Scientist: The target is the ArsC/Spx/MgsR family protein from Lactococcus petauri, and its sequence, possibly one domain of the whole, is MNTGIKFYYRERCISSLKARDWFKSHNLIVQHLDLMDISQKDLLHLVSLTEIGLEEILKNKGRFNRKFLERSFQFSNKSLFESLSFLETHTEFLRSPIILNEDKYMLGFNTEEIRQFLPPIYRELERAGGYNFLLS
The starting minibinder, 74 residues long, is ETFLERLDREEAGLTPAERRMAAVRRRQYLRFLRKIRAAGGGDVAARVRELDEAQYQVFKIALEDMREEERELQ

This is the structural model for those sequences.
């Protein structure tokens, strides 16, 4: 059951602002959460949804990226649980935003990927001739 | 020795840009510390010691990177 969308944002993150605006413009109510408050439980769930695992959720760019993390802490030598425990208290190394529900996820902002969060009725309205979702 | 005590000792030798970076590290550290204490359980003291060491290492490496970047601009 889809109990709601958790939207883990980062302040001063353009992708986070774009995702927020997209959800607002589509009248989708999401739970707004600060990325610094992400739990190990949600991190584990997120990793379980990823195709390639833990590496997918880490930044590739900026100062606090995967290379910095390996240089500082030899991160590749940690177990999964050690890694998630560390990331829970070093969230600067995570990609942002993190958008998550029971069975779907998105890291960062992509206009095609974010559509996976649209309710089925939205898809039906688009098939029926595009753009008539506002009639009721 | 806590991360904050180490940072306070370092502060006199920091440039204004480095102090702004240190201020960000201080704020994030305090939030992480609160997360550890709120979670409770296990050995909170050991987790806090680990946070102290890790955050200082992150700070020192970030500081070195900033200083290398500044030398390259000159």
Nobody has made or tested any of these binders; structures and binding effects alike are computed predictions. The first substitution is p.Gln55Phe, on binder helix 3. What does it do?

Colleague: The modelled interface deteriorates badly, so the start remains the baseline. Gln55 hydrogen-bonds to target His90; with Phe55 the model finds no reliable placement. Probably the ring's inability to replace that polar contact matters.

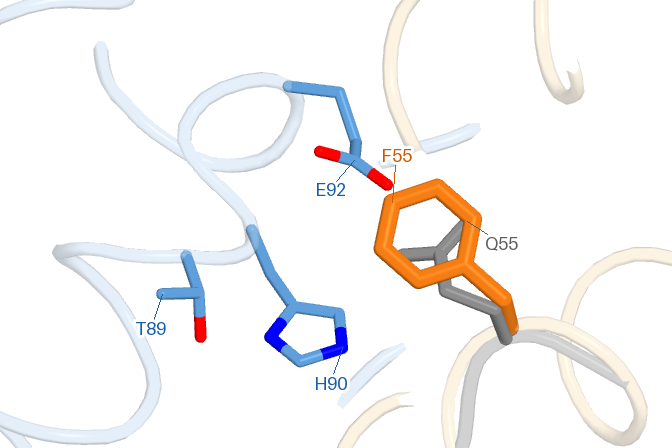
p.Gln55Phe laid onto the earlier design's pose, with the old side chain gray, the new one orange and target residues Thr89, His90 and Glu92 blue. These views use one predicted model apiece and draw its polar contacts as dashes; the discussion ignores those that don't recur across predictions.

Scientist: Next, from the same baseline, p.Phe32Leu on helix 2 comes with p.Ile61Val and p.Asp65Asn on helix 3.

Colleague: This design ranks far lower and is dropped. Phe32 packs on target Met36, Thr89 and His90, Ile61 on Phe68 and Ser72, and Asp65 forms a salt bridge with Arg71. No dependable pose survives. Asparagine has no charge to offer Arg71, a likely handicap, but the three changes can't be separated.

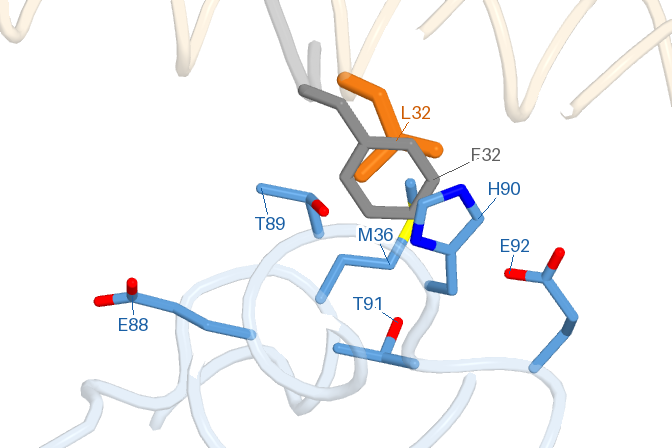
p.Phe32Leu, with target residues Met36, Glu88, Thr89, His90, Thr91 and Glu92 drawn.

Scientist: Then p.Phe32Leu returns, joined by p.Lys35Met on helix 2 and p.Gln55Asp on helix 3.

Colleague: It is predicted to bind much more weakly, and the baseline stands. Lys35 normally hydrogen-bonds to the target backbone at Met36, Ile38 and Glu88 and packs on Asp37 and Glu88; Phe32 and Gln55 make the contacts already described. The variant has no trustworthy pose. Methionine can't supply lysine's charge or hydrogen bonds, which may contribute, though the trio hides each share.

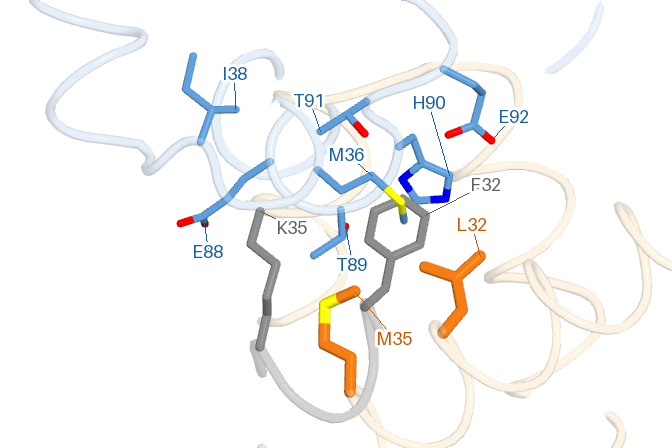
p.Phe32Leu and p.Lys35Met laid onto the earlier design's pose, with target residues Met36, Ile38, Glu88, Thr89, His90, Thr91 and Glu92 drawn.

Scientist: What about p.Phe32Tyr on helix 2 together with p.Gln57His and p.Ile61Phe on helix 3?

Colleague: The modelled interface improves, and this design becomes the baseline. Tyr32 keeps Phe32's packing, adds Glu92, and hydrogen-bonds to Thr91 and Glu92. His57 still packs on Phe73 but loses Gln57's hydrogen bond to the Ser72 backbone. Phe61 packs on Arg63 and Phe68 rather than Phe68 and Ser72. Elsewhere, Asp65 gives up its salt bridge with Arg71. Tyrosine's hydroxyl plausibly helps at this mixed patch, but the gain belongs to the set.

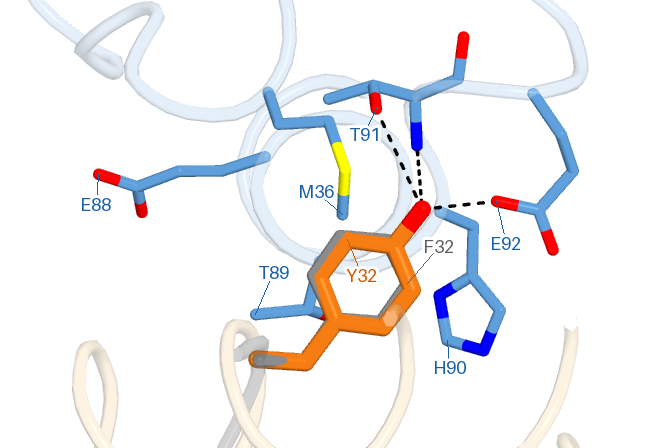
p.Phe32Tyr, with target residues Met36, Glu88, Thr89, His90, Thr91 and Glu92 drawn.

Scientist: On that new baseline, p.His57Phe is tried alone.

Colleague: It ranks far lower, so His57 stays. His57 packs on target Phe73, whereas Phe57 holds no steady contact, and neighbouring Ala54 loses Phe73 and His90. One might expect two phenyl rings to pair well; the contacts show that they don't here, without showing why.

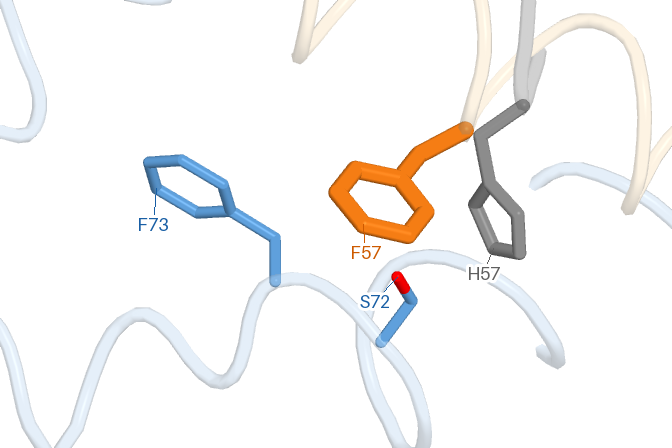
p.His57Phe, with target residues Ser72 and Phe73 drawn.

Scientist: Now three together: p.Arg25His on helix 2, with p.Ala54Met and p.Gln55Glu on helix 3.

Colleague: The design is predicted to bind more weakly and isn't kept. Arg25's salt bridge with Glu92 gives way to His25 packing on Phe64. Met54 touches Phe86 instead of Phe73 and His90. Glu55 keeps the hydrogen bond to His90 but sits near Glu92, where Gln55 had hydrogen-bonded. Like charges there probably repel, though the other two changes may also matter.

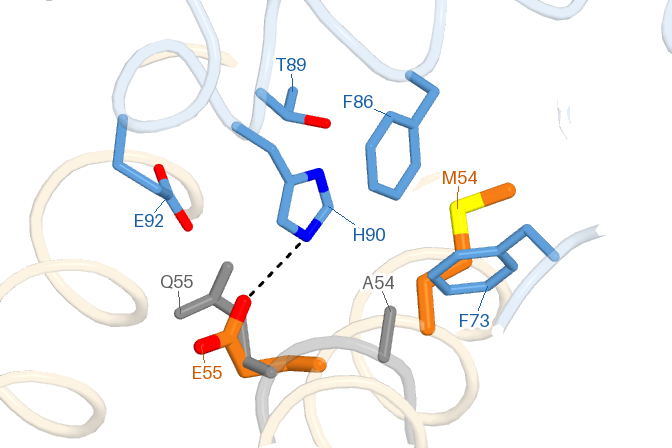
p.Ala54Met and p.Gln55Glu, with target residues Phe73, Phe86, Thr89, His90 and Glu92 drawn.

Scientist: And p.Asp65His, on helix 3?

Colleague: The modelled interface deteriorates severely; Asp65 is retained. In this baseline Asp65 packs on and forms a salt bridge with target Arg63. His65 packs on Arg63 and Phe64 but lacks the negative charge, which is the likely cost beside an arginine.

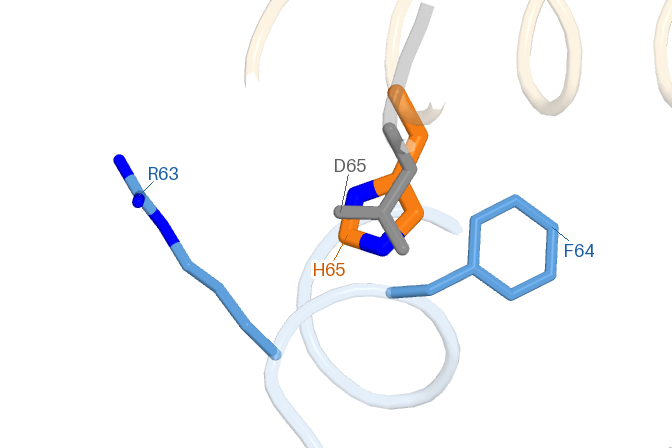
p.Asp65His, with target residues Arg63 and Phe64 drawn.

Scientist: Consider p.Val58Trp, in the middle of helix 3.

Colleague: It ranks lower, though not drastically, and is set aside. Val58 packs on Phe64, Phe68, Phe73 and Phe93. Trp58 keeps all but Phe73, which Ala54 and His57 also lose. The larger side chain is perhaps too bulky for this spot.

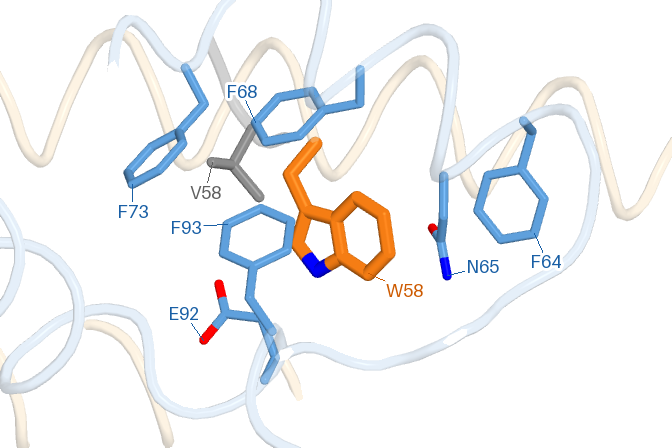
p.Val58Trp, with target residues Phe64, Asn65, Phe68, Phe73, Glu92 and Phe93 drawn.

Scientist: The next set is p.Tyr32Lys on helix 2 plus p.Phe61Ile and p.Ala62Val on helix 3.

Colleague: Predicted binding weakens greatly, and the baseline is unchanged. Tyr32 has its packing and hydrogen bonds around Met36 and Thr89 to Glu92, Phe61 packs on Arg63 and Phe68, and Ala62 on Phe64. The variant yields no credible pose. Lysine lacks an aromatic ring, a possible factor, but nothing here isolates it.

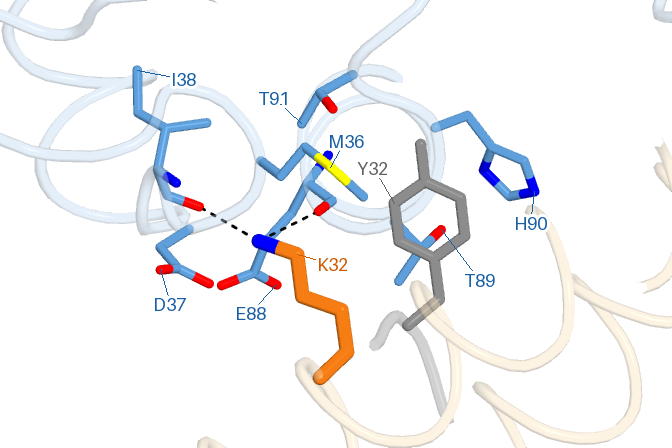
p.Tyr32Lys, with target residues Met36, Asp37, Ile38, Glu88, Thr89, His90 and Thr91 drawn.

Scientist: Helix 3 then takes p.Val58Ser, p.Asp65Asn and p.Glu69Asp at once.

Colleague: This design ranks far lower and goes no further. Val58 covers four target phenylalanines, while Asp65 and Glu69 both form salt bridges with Arg63. With all three replaced, the placement is no longer reliable. Small, polar serine seems poorly suited to those phenylalanines, but the blame can't be divided.

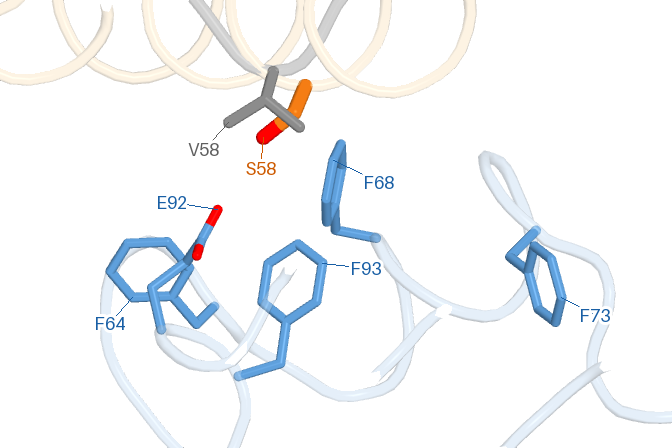
p.Val58Ser, with target residues Phe64, Phe68, Phe73, Glu92 and Phe93 drawn.

Scientist: Position 58 again, this time p.Val58Leu alone.

Colleague: The ranking is essentially level, so valine stays in the baseline. Leu58 packs on the same Phe64, Phe68, Phe73 and Phe93. Other contacts come and go, including loss of Glu69's salt bridge with Arg63. Both side chains are nonpolar and of modest size, which probably explains the tie.

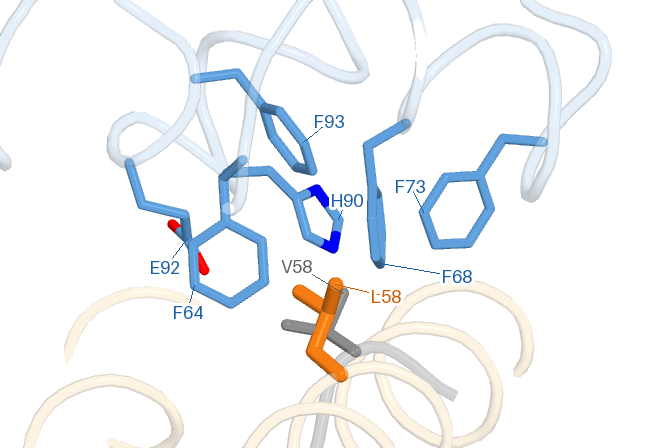
p.Val58Leu, with target residues Phe64, Phe68, Phe73, His90, Glu92 and Phe93 drawn.

Scientist: What follows from p.Ala17Glu, near the start of helix 2?

Colleague: The design is predicted to bind much more tightly and becomes the new baseline. Yet neither Ala17 nor Glu17 steadily touches the target. Elsewhere, Arg25 adds packing on Phe64 and Glu92, and Tyr32 gains a hydrogen bond to the Glu92 backbone. Those shifts accompany the improvement; the contacts don't explain how residue 17 causes it.

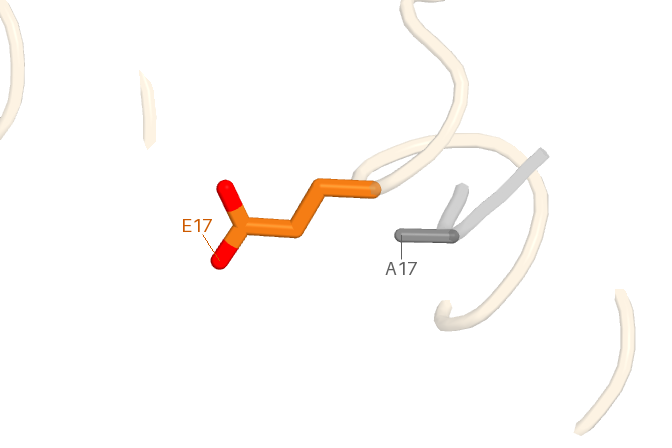
p.Ala17Glu, with no target residue close enough to be drawn.

Scientist: From there, helix 2 receives p.Arg25Phe, p.Tyr32Leu and p.Lys35Gln.

Colleague: The modelled interface deteriorates sharply, leaving the baseline in place. Arg25 pairs with Glu92, Tyr32 combines packing with hydrogen bonds, and Lys35 reaches the Met36, Ile38 and Glu88 backbone. None of this is reliably modelled afterward. Removing two positive charges beside an acidic target surface is a plausible cause, but it is confounded with the loss of tyrosine.

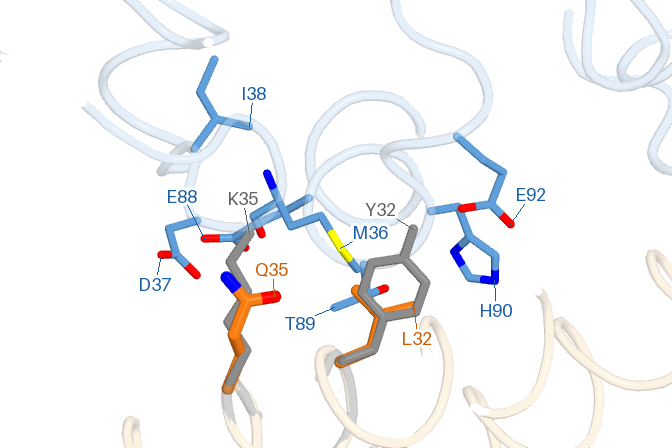
p.Tyr32Leu and p.Lys35Gln laid onto the earlier design's pose, with target residues Met36, Asp37, Ile38, Glu88, Thr89, His90 and Glu92 drawn.

Scientist: And p.Arg31Ser, also on helix 2?

Colleague: It ranks far lower and is not adopted. Arg31 makes salt bridges with target Asp34 and Asp37 and packs on Met36. Ser31 leaves no dependable pose. Being short and uncharged, serine likely can't answer the two aspartates.

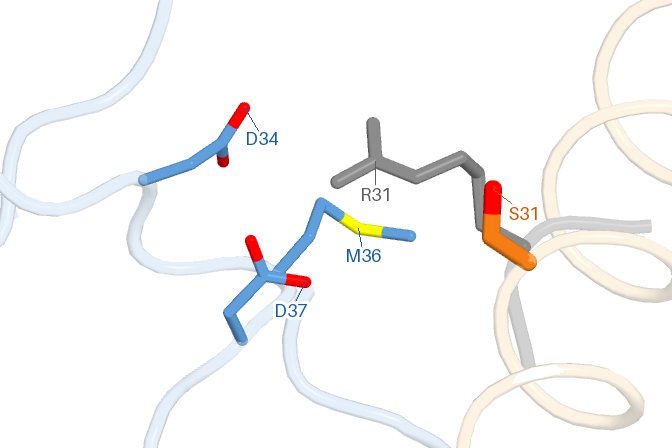
p.Arg31Ser, with target residues Asp34, Met36 and Asp37 drawn.

Scientist: Position 32 once more, now p.Tyr32Arg by itself.

Colleague: Much weaker binding is predicted, and Tyr32 remains. Its contacts with Met36, Thr89, His90, Thr91 and Glu92 have no reliable counterpart with Arg32. Even with Glu92 nearby, a positive charge apparently doesn't make up for the aromatic ring.

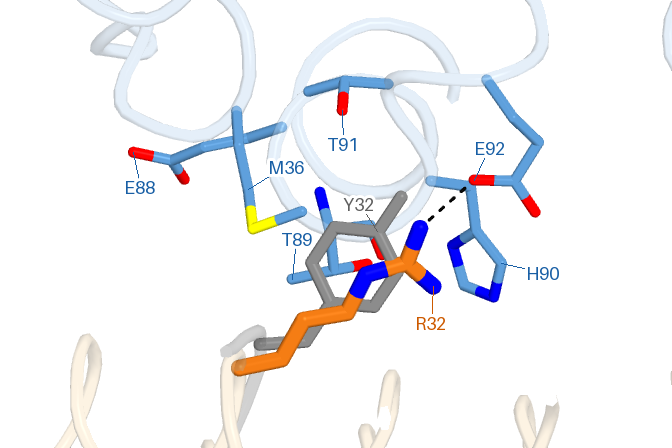
p.Tyr32Arg, with target residues Met36, Glu88, Thr89, His90, Thr91 and Glu92 drawn.

Scientist: Then p.Ile36Leu on helix 2 is combined with p.Ala54Trp and p.Asp65Tyr on helix 3.

Colleague: The design falls far down the ranking and is discarded. Leu36 still packs on Thr89, as Ile36 does. Trp54 keeps Ala54's contacts with Phe73 and His90 and adds Phe86. Tyr65, however, has no steady contact where Asp65 had a salt bridge with Arg71. That lost charge pairing is a reasonable suspect, not a proven one.

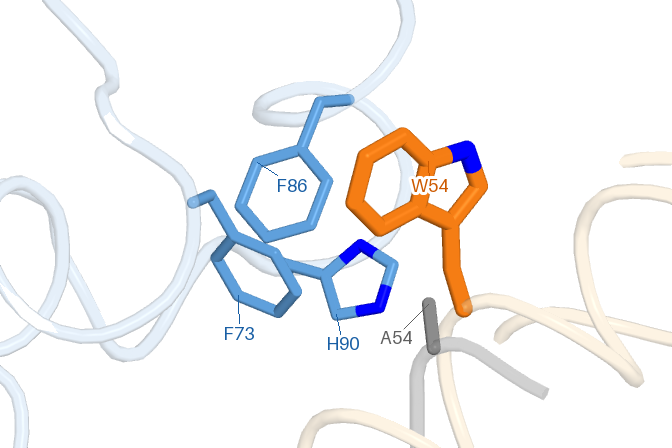
p.Ala54Trp, with target residues Phe73, Phe86 and His90 drawn.

Scientist: Next is p.Gln28Leu, on helix 2.

Colleague: It ranks higher and is carried forward as the baseline. Gln28 packs on Met36; Leu28 does too, and also reaches Glu92. Arg25's packing on Glu92 and Gln55's hydrogen bond to it disappear, but Arg25's salt bridge remains. A nonpolar side chain probably suits Met36 better than a polar one.

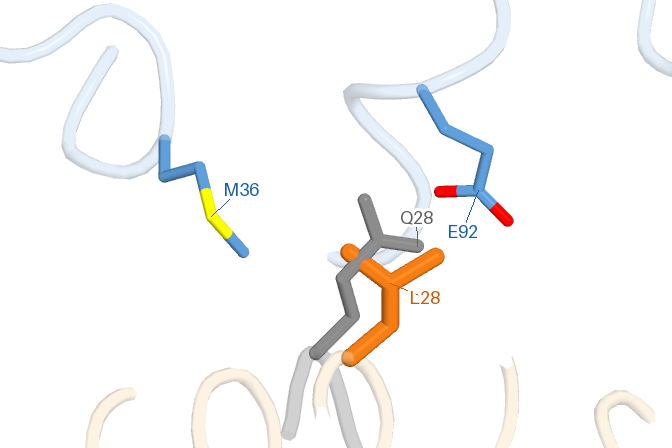
p.Gln28Leu, with target residues Met36 and Glu92 drawn.

Scientist: How does p.Phe61Tyr on helix 3 fare?

Colleague: Predicted binding is far weaker, so Phe61 stays. Phe61 packs on Phe68, Arg71 and Ser72; Tyr61 has no steady contact, and the whole binder shifts. The added hydroxyl may be unwelcome at this largely nonpolar contact.

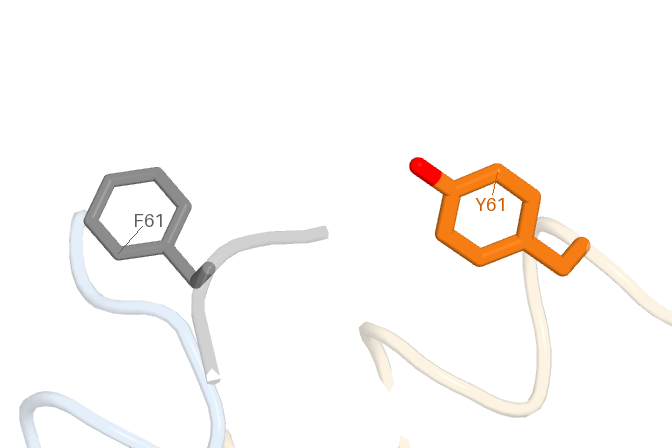
p.Phe61Tyr, with the old binder laid onto the new pose and no target residue close enough to be drawn.

Scientist: And p.Ala62Gly, right beside it?

Colleague: The modelled interface deteriorates greatly, and alanine is kept. Ala62 packs on Phe64 and Phe68, while Gly62 only grazes Phe64. Arg25 loses Phe64 as well. Glycine has no side chain to fill the contact, the simplest likely reason.

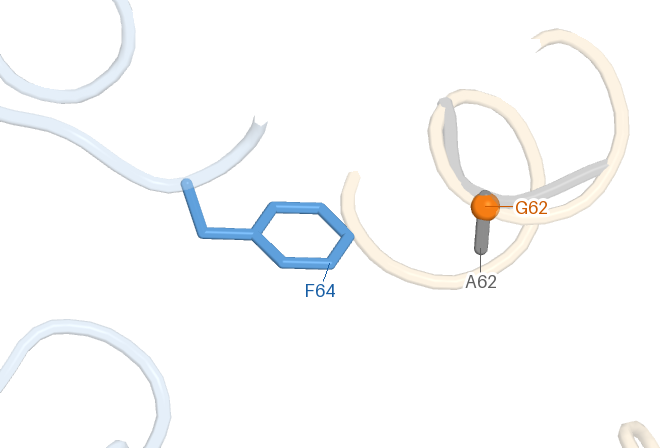
p.Ala62Gly, with the old binder laid onto the new pose and target residue Phe64 drawn.

Scientist: Which design stands at the end?

Colleague: The p.Gln28Leu design is the overall best, predicted to bind far more tightly than the start. It also carries p.Ala17Glu, p.Phe32Tyr, p.Gln57His and p.Ile61Phe. Its sequence is ETFLERLDREEAGLTPEERRMAAVRRRLYLRYLRKIRAAGGGDVAARVRELDEAQYHVFKFALEDMREEERELQ

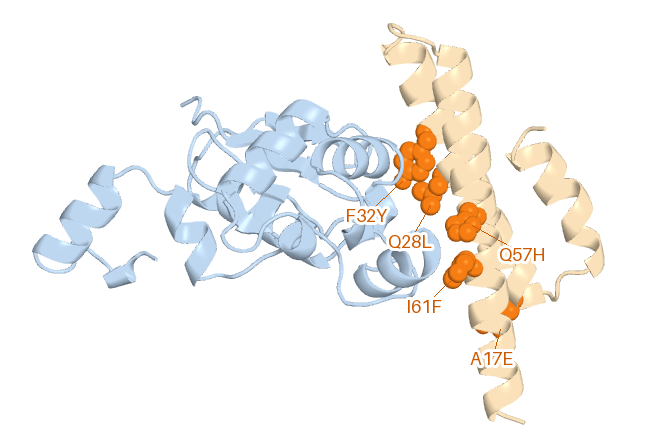
The whole final complex, with the target pale blue, the binder pale orange and the side chains that differ from the start as orange spheres.

Scientist: So what does this target want from a binder?

Colleague: The predictions favor two helices with different jobs. On helix 2, position 31 needs a positive charge for Asp34 and Asp37, and position 28 favors a nonpolar side chain against Met36. Position 32 favors tyrosine; arginine alone fails there, while leucine and lysine fail only in mixed sets. Arg25 and Lys35 look valuable for Glu92 and the Met36 to Ile38 loop, but were changed only in company.

On helix 3, position 58 wants a medium nonpolar side chain: valine and leucine tie, and tryptophan ranks lower. Keep phenylalanine at 61, where even tyrosine fails, and at least alanine's bulk at 62. Position 65 favors a negative charge facing Arg63 or Arg71. Avoid phenylalanine at 55 and 57, despite the aromatic residues nearby. Glu69 probably helps through Arg63, though no variant isolates it. Finally, Glu17 is a reminder that a residue outside the interface can matter in the predictions for reasons the contacts don't reveal.